# A nanobody against a bacterial type I restriction enzyme R protein N-terminal domain-containing protein

The binder covers a target surface where helical side chains meet hydrophobic strand residues and neighboring loops. The target is a bacterial type I restriction enzyme R protein N-terminal domain-containing protein, possibly just one domain of it. All structures and binding effects described here come from computation, not experiment.

Target sequence: MYPEVSAWLERFLLQRHLRSEVRVLDTSHLPVYRALRRLNITGLPGDWESWDIRVDVLGIISSKQSTQLALVECKNSAITLAHLSQLLGYCRVVQPEYAFILSPVGVSDSLKRLVVTHGRRDVLEYQHPARKMARSIVISRWDMTTKSLDYASVITGDDNRTRV

Starting nanobody: EVKLVESGGGLVQPGGSLRLSCAASGSVRVLDIMGWYRQTPGKQRDLVADIDVFRRANYGDSVKGRFTISRDNTKNTVYLQMNSLKPEDTAVYYCYGRDINLRDYWGQGTQVTVSS

Modelled complex:
């Protein structure tokens, strides 16, 4: 799962960030700050060396002015509110440009009811300090056959909203 | 082959509203980016708005706050709600798409005319 997710993430970031250098790593076995140090990444917020968090896949988007990150969590079971809550905590610390939770099983029925049926897409949102609009975690089924997201299954926030 | 089919253009008075639609058809997977560009005679196409599969949107400065882009991934369709239209919004509006392999697709264009 991680090599295919890494390949997908690299293609996704390249098509969105054509003028940037994109690097994608399997970070399942080390904290984010250690991966960043190993690659000598610059252009990060001053607190980056305190990011003692772990994600399965890390995307790094480097331009001359800044570095942006993508965090990916991969689950073998249905995606739960507990999985979402953990990644939200990481996103509050890191403030990544992108954050994903992927599972071949997809989202749990209870989490889908909360976000979609009850309209609570706000629970996916985290603040991005460089933007007026909140960024949102993307939840999706991972399609093992196509080795990509099942885009019809995507659940995310409404990034067209202006911050209140 | 991917085809982009626009609808919803026309003539409207200043202050009015229009809604543009664009559906992707053919042997296409979901397009990673869909959006709208516009062009007036003698000028290059300018970004109006785009939106990715995760509904993250970008807007041109002149339309921000007046236009809203949205998409329906199950219908492979993008929409542009244009409110508070001004004469300077008069242009040919082109549907735009990009797939994961960085291939660009363009619609035939639809005329929007805002006459005072």
């Amino acid at each position: 799962m991680y090599p295919e997710v890494s390949a997908w993430l690299e293609r996704f970031l390249l098509q969105r960030h054509l003028r940037s250098e994109v690097r994608v790593l399997d970070t399942s076995h080390l904290p984010v700050y250690r991966a960043l140090r190993r690659l000598n990444i610059t252009g990060l917020p001053g607190d980056w060396e305190s990011w003692d968090i772990r994600v399965d896949v890390l995307g790094i988007i480097s331009s001359k002015q800044s570095t942006q990150l993508a965090l990916v969590e991969c689950k073998n079971s249905a995606i739960t509110l507990a999985h979402l809550s953990q990644l939200l905590g990481y996103c509050r610390v890191v403030q990544p440009e992108y954050a994903f939770i992927l599972s071949p099983v997809g989202v749990s029925d209870s989490l889908k009811r909360l976000v979609v049926t009850h309209g609570r897409r706000d629970v996916l949102e985290y603040q991005h300090p460089a933007r007026k609009m909140a960024r949102s975690i993307v939840i999706s089924r991972w399609d093992m056959t196509t080795k990509s997201l099942d885009y019809a299954s995507v659940i995310t926030g409404d990034d067209n909203r202006t911050r209140v | 082959e991917v085809k982009l089919v626009e609808s919803g253009g026309g003539l409207v008075q200043p202050g009015g509203s229009l809604r543009l639609s664009c559906a992707a058809s053919g042997s296409v997977r979901v397009l990673d980016i869909m959006g709208w560009y516009r062009q007036t005679p003698g000028k290059q196409r300018d970004l109006v708005a785009d939106i990715d599969v995760f509904r993250r949107a970008n807007y041109g400065d002149s339309v921000k706050g007046r236009f809203t882009i949205s998409r329906d991934n199950t219908k492979n369709t993008v929409y542009l709600q244009m409110n508070s239209l001004k004469p300077e919004d008069t242009a040919v509006y082109y549907c735009y798409g990009r797939d994961i392999n960085l291939r660009d697709y363009w619609g035939q264009g639809t005329q929007v005319t805002v006459s005072s």

Numbering runs sequentially along each chain, not by an antibody scheme. Replacements are always in the binder, and each variant is compared with the baseline, the best design so far.

## CDR2 and the flanking loops

What happens when Arg29Glu, Asp50Gly, Phe54Ile and Arg98Gly are made across the three CDRs? The variant ranks far lower, with no reliable pose. In the baseline, binder Asp50 forms a salt bridge with target Arg16, and Phe54 fills a hydrophobic patch including target Phe12, Phe100 and Val138. Both replaced arginines only graze the target. Losing the bridge may matter, but no replacement is isolated.

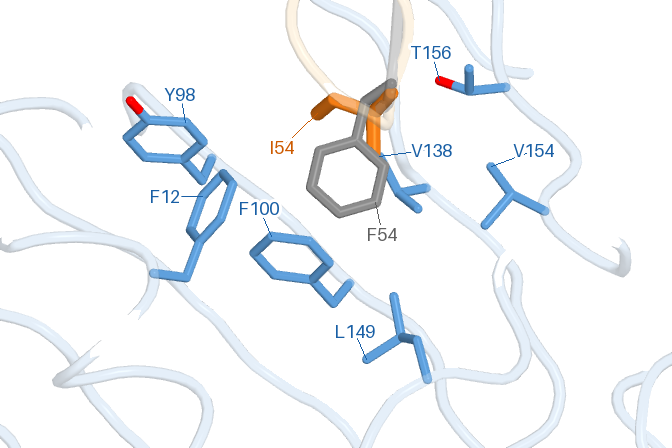
Phe54Ile overlaid on the baseline pose near target Phe12, Phe100 and Val138, with the old side chain gray, the new orange and target residues blue. Throughout, dashed lines are the polar contacts of just the one model drawn; a bond that most other predictions lack is treated as absent in the text.

How does Arg56Tyr in CDR2 fare with Asn101Leu in CDR3? Predicted binding is weaker, and the pose is uncertain. Binder Arg56 hydrogen-bonds to the backbone of target Glu97 and Ser136, which a rigid tyrosine may be unable to match. Asn101 only brushes target Arg11.

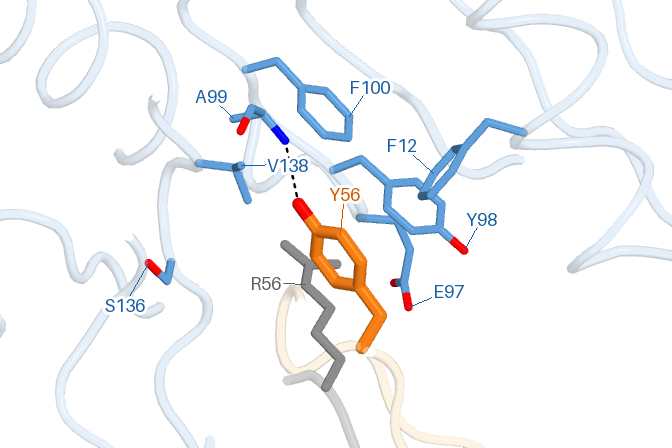
Arg56Tyr beside target Glu97, Tyr98 and Ser136.

What about Arg29Leu in CDR1 with Asp104Glu in CDR3? This variant ranks higher and becomes the baseline. Neither new residue holds a steady contact, so the benefit looks indirect. The pose shifts: binder Asp32 gains a salt bridge with target Arg16 and framework Asn73 bonds to the backbone of target Tyr151, while Asp32 and Ile33 lose packing on the target helix.

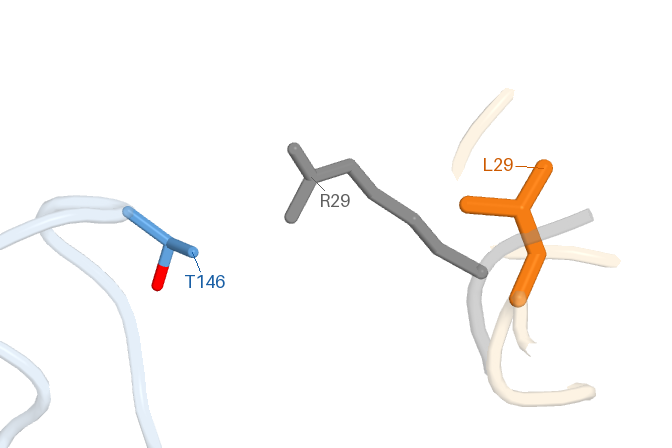
Arg29Leu near target Thr146.

What follows from Val30Pro in CDR1 and Arg56Lys in CDR2? The pair ranks lower and yields no dependable placement. Binder Val30 rests on target Tyr151, and Arg56 now forms a salt bridge with target Glu97. Lysine keeps the charge but offers fewer hydrogen bonds, while proline restricts the loop.

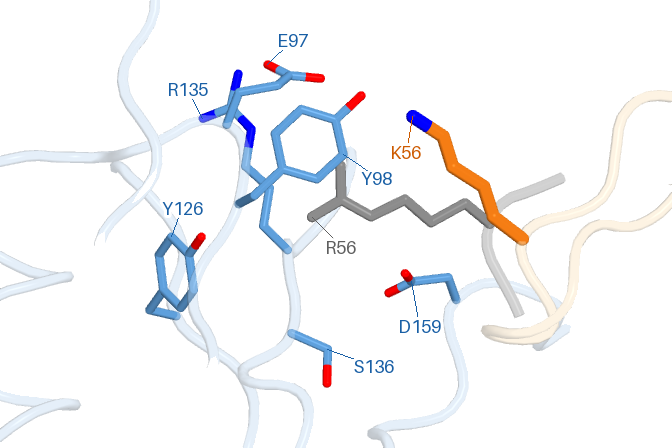
Arg56Lys near target Glu97, Tyr98 and Arg135.

And if Val30Pro and Arg56Lys come with Leu31Pro and Asn101Asp? The variant is predicted to bind more tightly, and all four are carried forward. In a shifted pose, binder Asp101 gains a salt bridge with target Arg11. Pro30 packs on target Tyr151, Pro31 skims it, and Lys56 leaves target Glu97 for Thr162. The two additions reverse the previous result, perhaps through the new charge pair, a stiffer CDR1, or both.

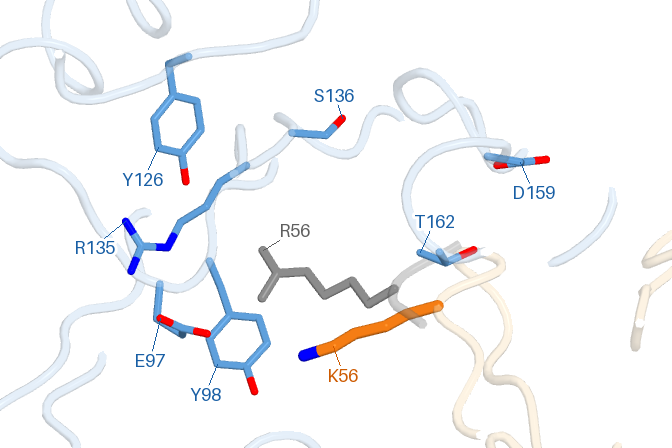
Arg56Lys with target Glu97, Asp159 and Thr162.

## CDR1 and CDR3 around target Gln15 and Tyr151

What do Pro30Arg, Asp32Ser, Arg98Met and Asp99Glu do together? Predicted binding is much weaker, and no pose is trustworthy. In the baseline, binder Pro30 lies on target Tyr151, Asp32 pairs with target Arg16, and Arg98 and Asp99 hydrogen-bond with target Gln15. Disturbing both loops' hold on the helix may be too much at once.

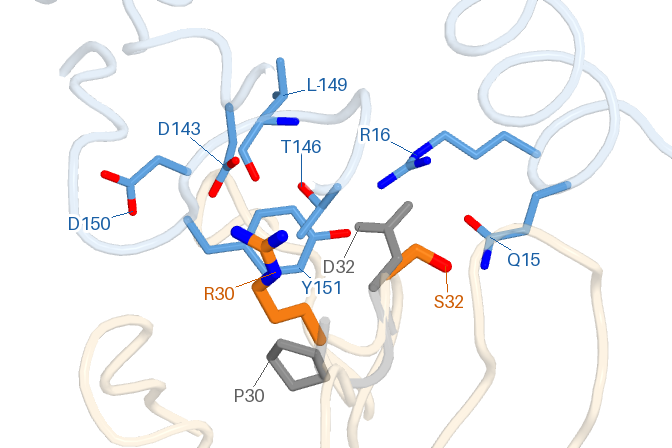
Asp32Ser and Pro30Arg overlaid on the baseline pose near target Gln15, Arg16 and Tyr151.

How do Pro31Met in CDR1 and Ile100Met in CDR3 compare? They rank far lower. Binder Ile100 packs on target Trp8, Arg11 and Phe12, whereas Met100 lies against target Tyr151 and bonds to Gln15 through its backbone. Met31 makes no lasting contact, and binder Leu29 loses its packing. Compact, branched isoleucine may fit the helix face better than flexible methionine.

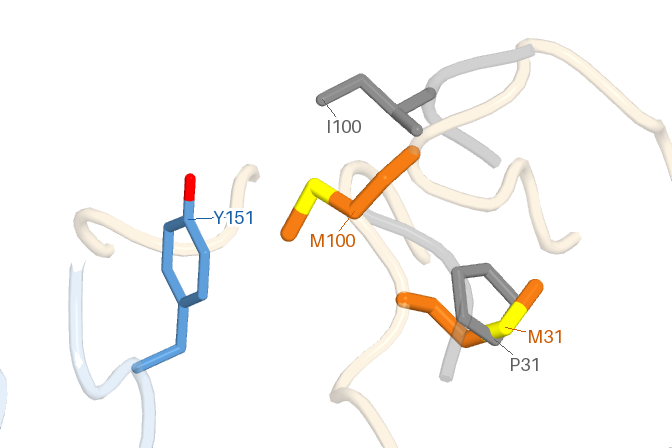
Ile100Met and Pro31Met near target Tyr151, with the old binder laid onto the new pose.

What comes of Val28Asn and Pro31Asp, both in CDR1? The variant is predicted to bind much more weakly, and its placement is unresolved. Binder Val28 packs on target Thr146, while Pro31 just reaches Tyr151. The polar replacements may give up both nonpolar contact and loop rigidity.

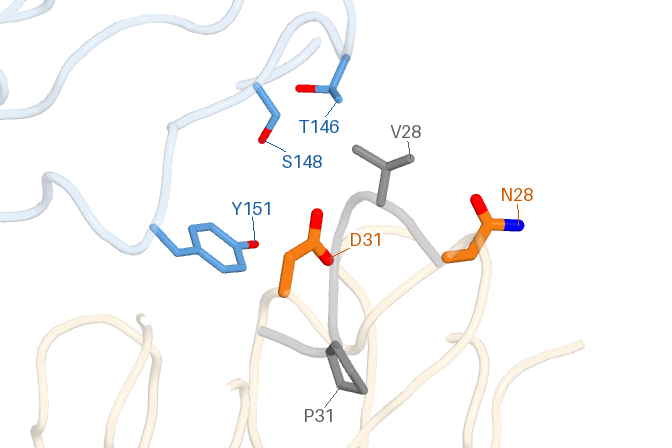
Pro31Asp and Val28Asn overlaid on the baseline pose near target Thr146, Ser148 and Tyr151.

## The hydrophobic patch and target Arg16

What is the effect of Leu29Ile with Phe54Ala? The ranking is far lower, with no convincing pose. Binder Leu29 packs on target Ser148 and Tyr151, and isoleucine changes its shape modestly. Alanine is the likelier problem, since it would leave the patch beneath Phe54 largely empty.

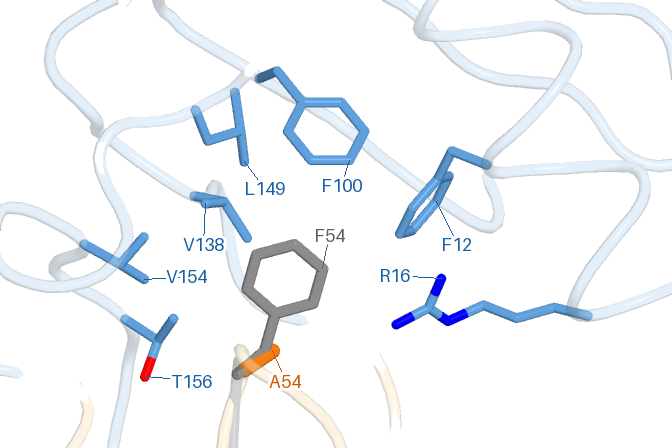
Phe54Ala overlaid on the baseline pose among target Phe12, Phe100 and Val138.

Where do Asp32Gly, Lys56Arg, Tyr59Leu and Arg98Ser lead? Predicted binding is far weaker, and the binder finds no clear position. Glycine removes Asp32's packing on target Gln15 and its bridge to Arg16, and serine may not reach the Gln15 backbone as Arg98 does. Binder Lys56 and Tyr59 sit by target Thr162, and their share is unknown.

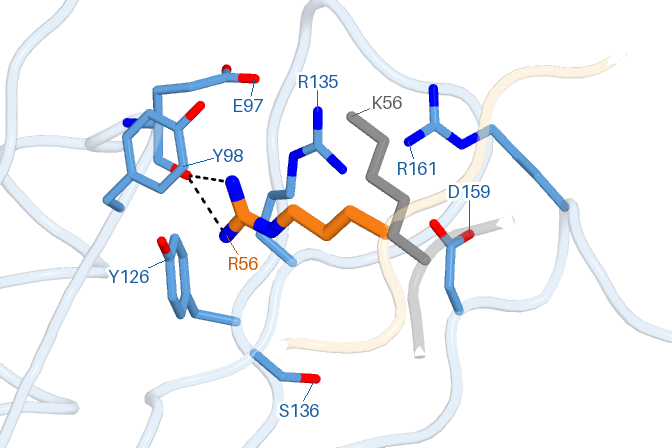
Lys56Arg near target Glu97, Tyr98 and Asp159.

How does Asp32Tyr in CDR1 do alongside Val53Glu in CDR2? This pair ranks much lower and lacks a credible pose. Tyrosine may crowd the space Asp32 occupies by target Gln15 and Arg16. Glutamate puts a charge where binder Val53 makes nonpolar contact with target Tyr151.

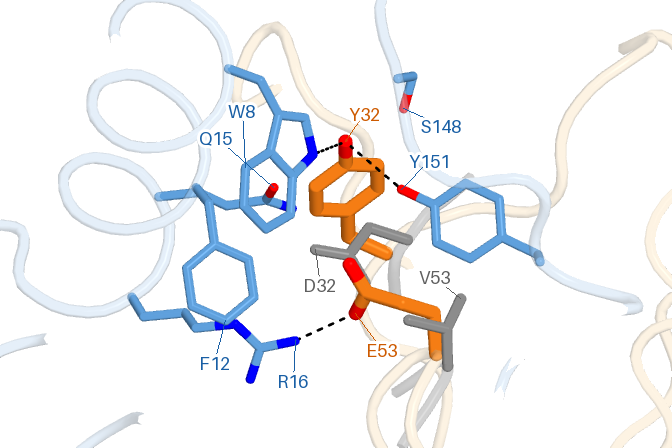
Asp32Tyr and Val53Glu near target Gln15, Arg16 and Tyr151.

What if CDR2 takes Phe54Asn and Arg55Leu? The variant is predicted to bind far more weakly, with its pose in doubt. Polar asparagine is probably a poor match for the hydrophobic patch, and leucine cannot keep binder Arg55's salt bridge with target Asp159.

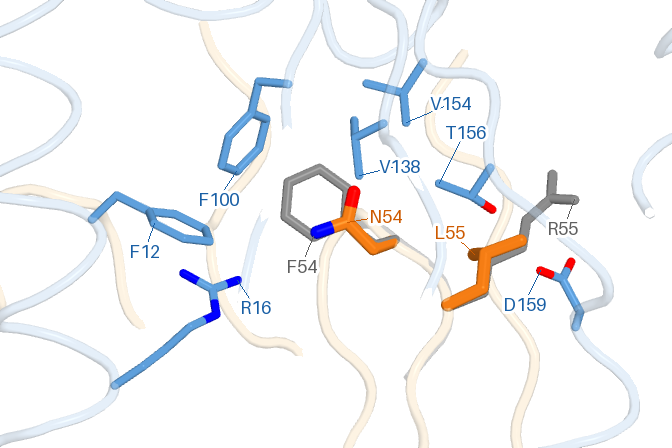
Phe54Asn and Arg55Leu overlaid on the baseline pose near target Phe12, Phe100 and Asp159.

What results from Pro31His, Asp52Gly, Phe54Tyr and Leu102Gly? Together they rank far lower, and no pose is well supported. The glycines remove binder Asp52's bridge to target Arg16 and Leu102's packing on target Gln15 and Leu18. Tyrosine brings a hydroxyl to the nonpolar patch, and histidine replaces a proline that hardly meets the target. The causes cannot be separated.

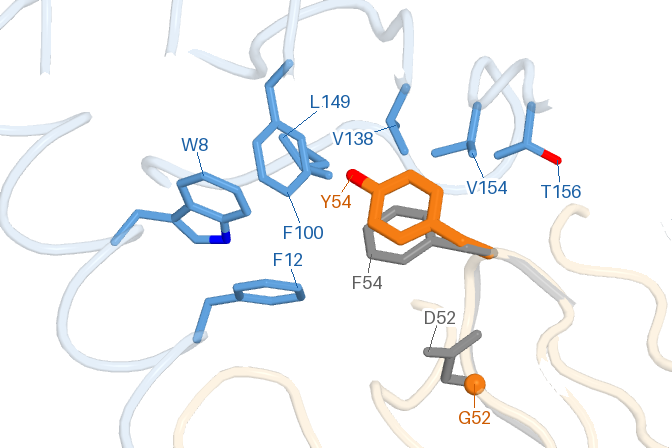
Phe54Tyr and Asp52Gly overlaid on the baseline pose near target Trp8, Phe12 and Phe100.

## The target's Asn160 loop and the Gln15 helix

How do Leu29Ala in CDR1 and Arg55Phe in CDR2 perform? Predicted binding is stronger, making this the baseline. Binder Arg55 pairs with target Asp159 but also sits near the like-charged Arg121. In the shifted pose, Phe55 packs on target Asn160 and Arg161 and bonds to Asn160 through its backbone, while Ala29 gives up Leu29's contacts. Broad ring packing and relief of repulsion may outweigh those losses.

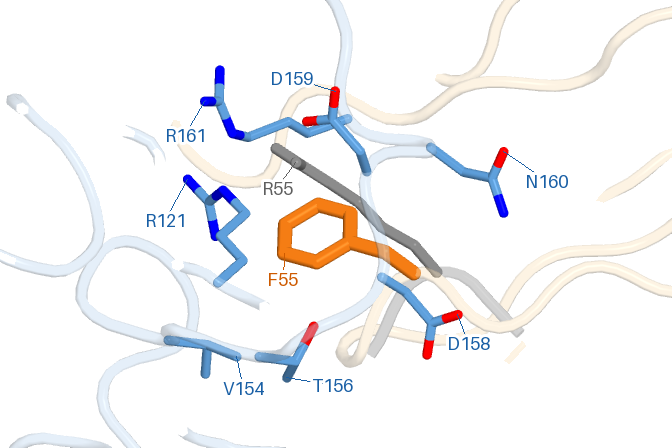
Arg55Phe with target Arg121, Asp159, Asn160 and Arg161.

What about Ile33Thr in CDR1 and Leu102Ser in CDR3? The variant ranks higher, and both replacements stay. Thr33 drops Ile33's packing on target Arg16, and Ser102 only skims target Gln15 and Leu18. Meanwhile binder Asp32 regains packing on Gln15, and Arg98 adds a hydrogen bond to it as Asp99 loses one. Smaller side chains may let their neighbors settle, though the contacts give no clear explanation.

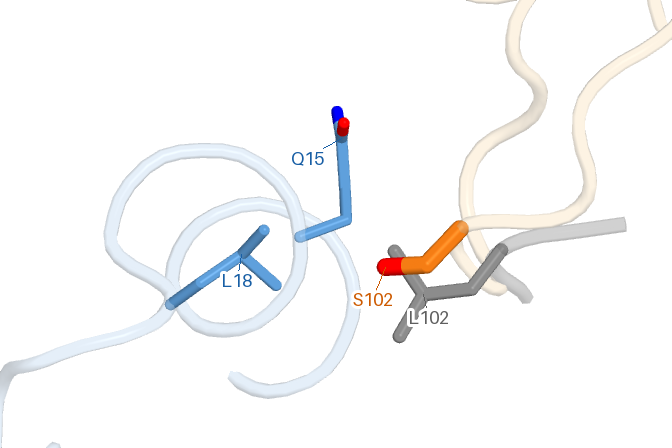
Leu102Ser beside target Gln15 and Leu18.

What happens with Asp32Val and Phe54Ile? The pair is predicted to bind more tightly and is carried forward. Val32 trades aspartate's polar bonds for packing on target Phe12, Gln15 and Tyr151. Binder Asp50 now bridges to target Arg16, and Thr33 hydrogen-bonds to Gln15, plausibly covering the loss. Ile54 keeps target Phe12, Phe100 and Val138, adds Tyr98, and releases Leu149 and Val154. Phe54Ile also appears in the first variant, so its outcome evidently depends on the surrounding residues.

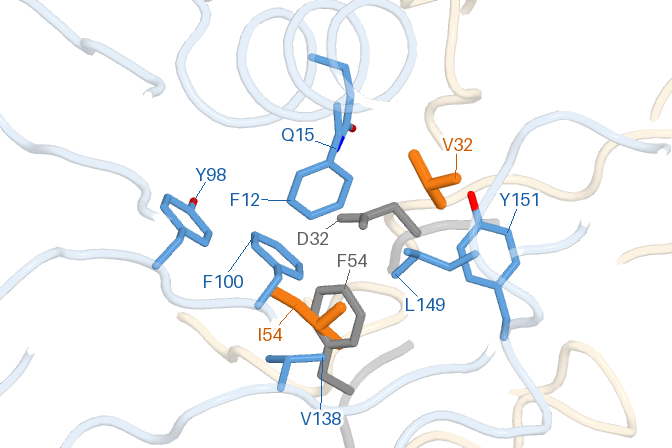
Phe54Ile and Asp32Val among target Phe12, Gln15, Tyr98, Phe100 and Tyr151.

How does Phe55Val fare with Ser102Asp? Predicted binding is much weaker. Val55 packs only on target Asp159, losing Phe55's hold on Val154, Asn160 and Arg161. Asp102 hydrogen-bonds to target Gln15, but the pose shifts, and binder Val32 and Thr33 both let go of that residue. Valine may be too small for the loop, or aspartate may disturb the contacts around Gln15.

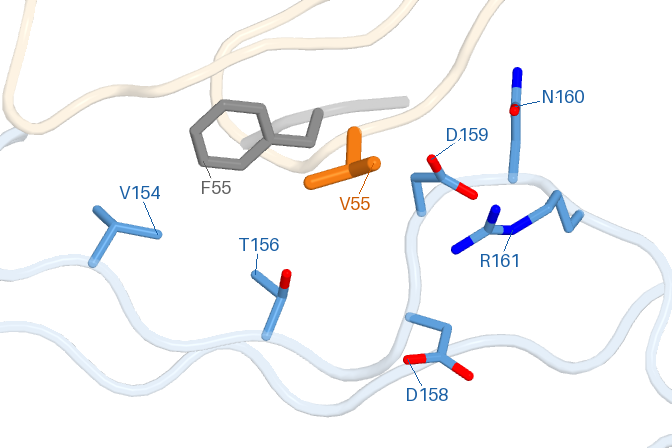
Phe55Val near target Val154, Asp159, Asn160 and Arg161.

## What the target asks of a binder

The best design is the baseline reached with Asp32Val and Phe54Ile. It ranks far higher than the start, and its modelled interface is confident.

Final sequence: EVKLVESGGGLVQPGGSLRLSCAASGSVAPPVTMGWYRQTPGKQRDLVADIDVIFKANYGDSVKGRFTISRDNTKNTVYLQMNSLKPEDTAVYYCYGRDIDSREYWGQGTQVTVSS

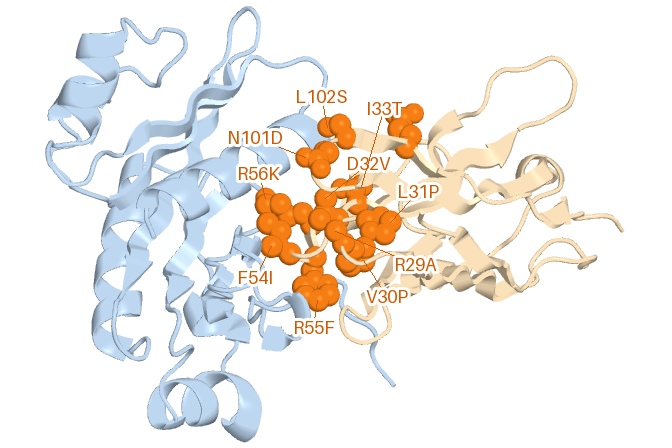
The final complex, with the target pale blue, the binder pale orange and side chains that differ from the start as orange spheres.

The predictions favor a hydrophobic center: isoleucine or phenylalanine at binder position 54 against target Phe12, Phe100 and Val138, supported by Val32 and Val53 on target Tyr151 and Ile100 on the helix face. They also favor a broad ring at position 55 against the target's Asn160 loop.

Around this center, they favor complementary charges, with binder Asp50 and Asp52 facing target Arg16, Asp101 facing Arg11, and Lys56 facing Glu97. Binder Thr33 and Arg98 supply hydrogen bonds to target Gln15, while framework Arg71 and Asn73 bond to the target backbone. Prolines at 30 and 31 and small residues at 29 and 102 accompany the gains.

Replacements arrive in groups, so the warnings are inferences. The predictions disfavor tiny or polar residues at 54, leucine or valine at 55, a charge at 53, methionine at 100, and removing the partners of target Arg16 or Gln15 without another residue taking over.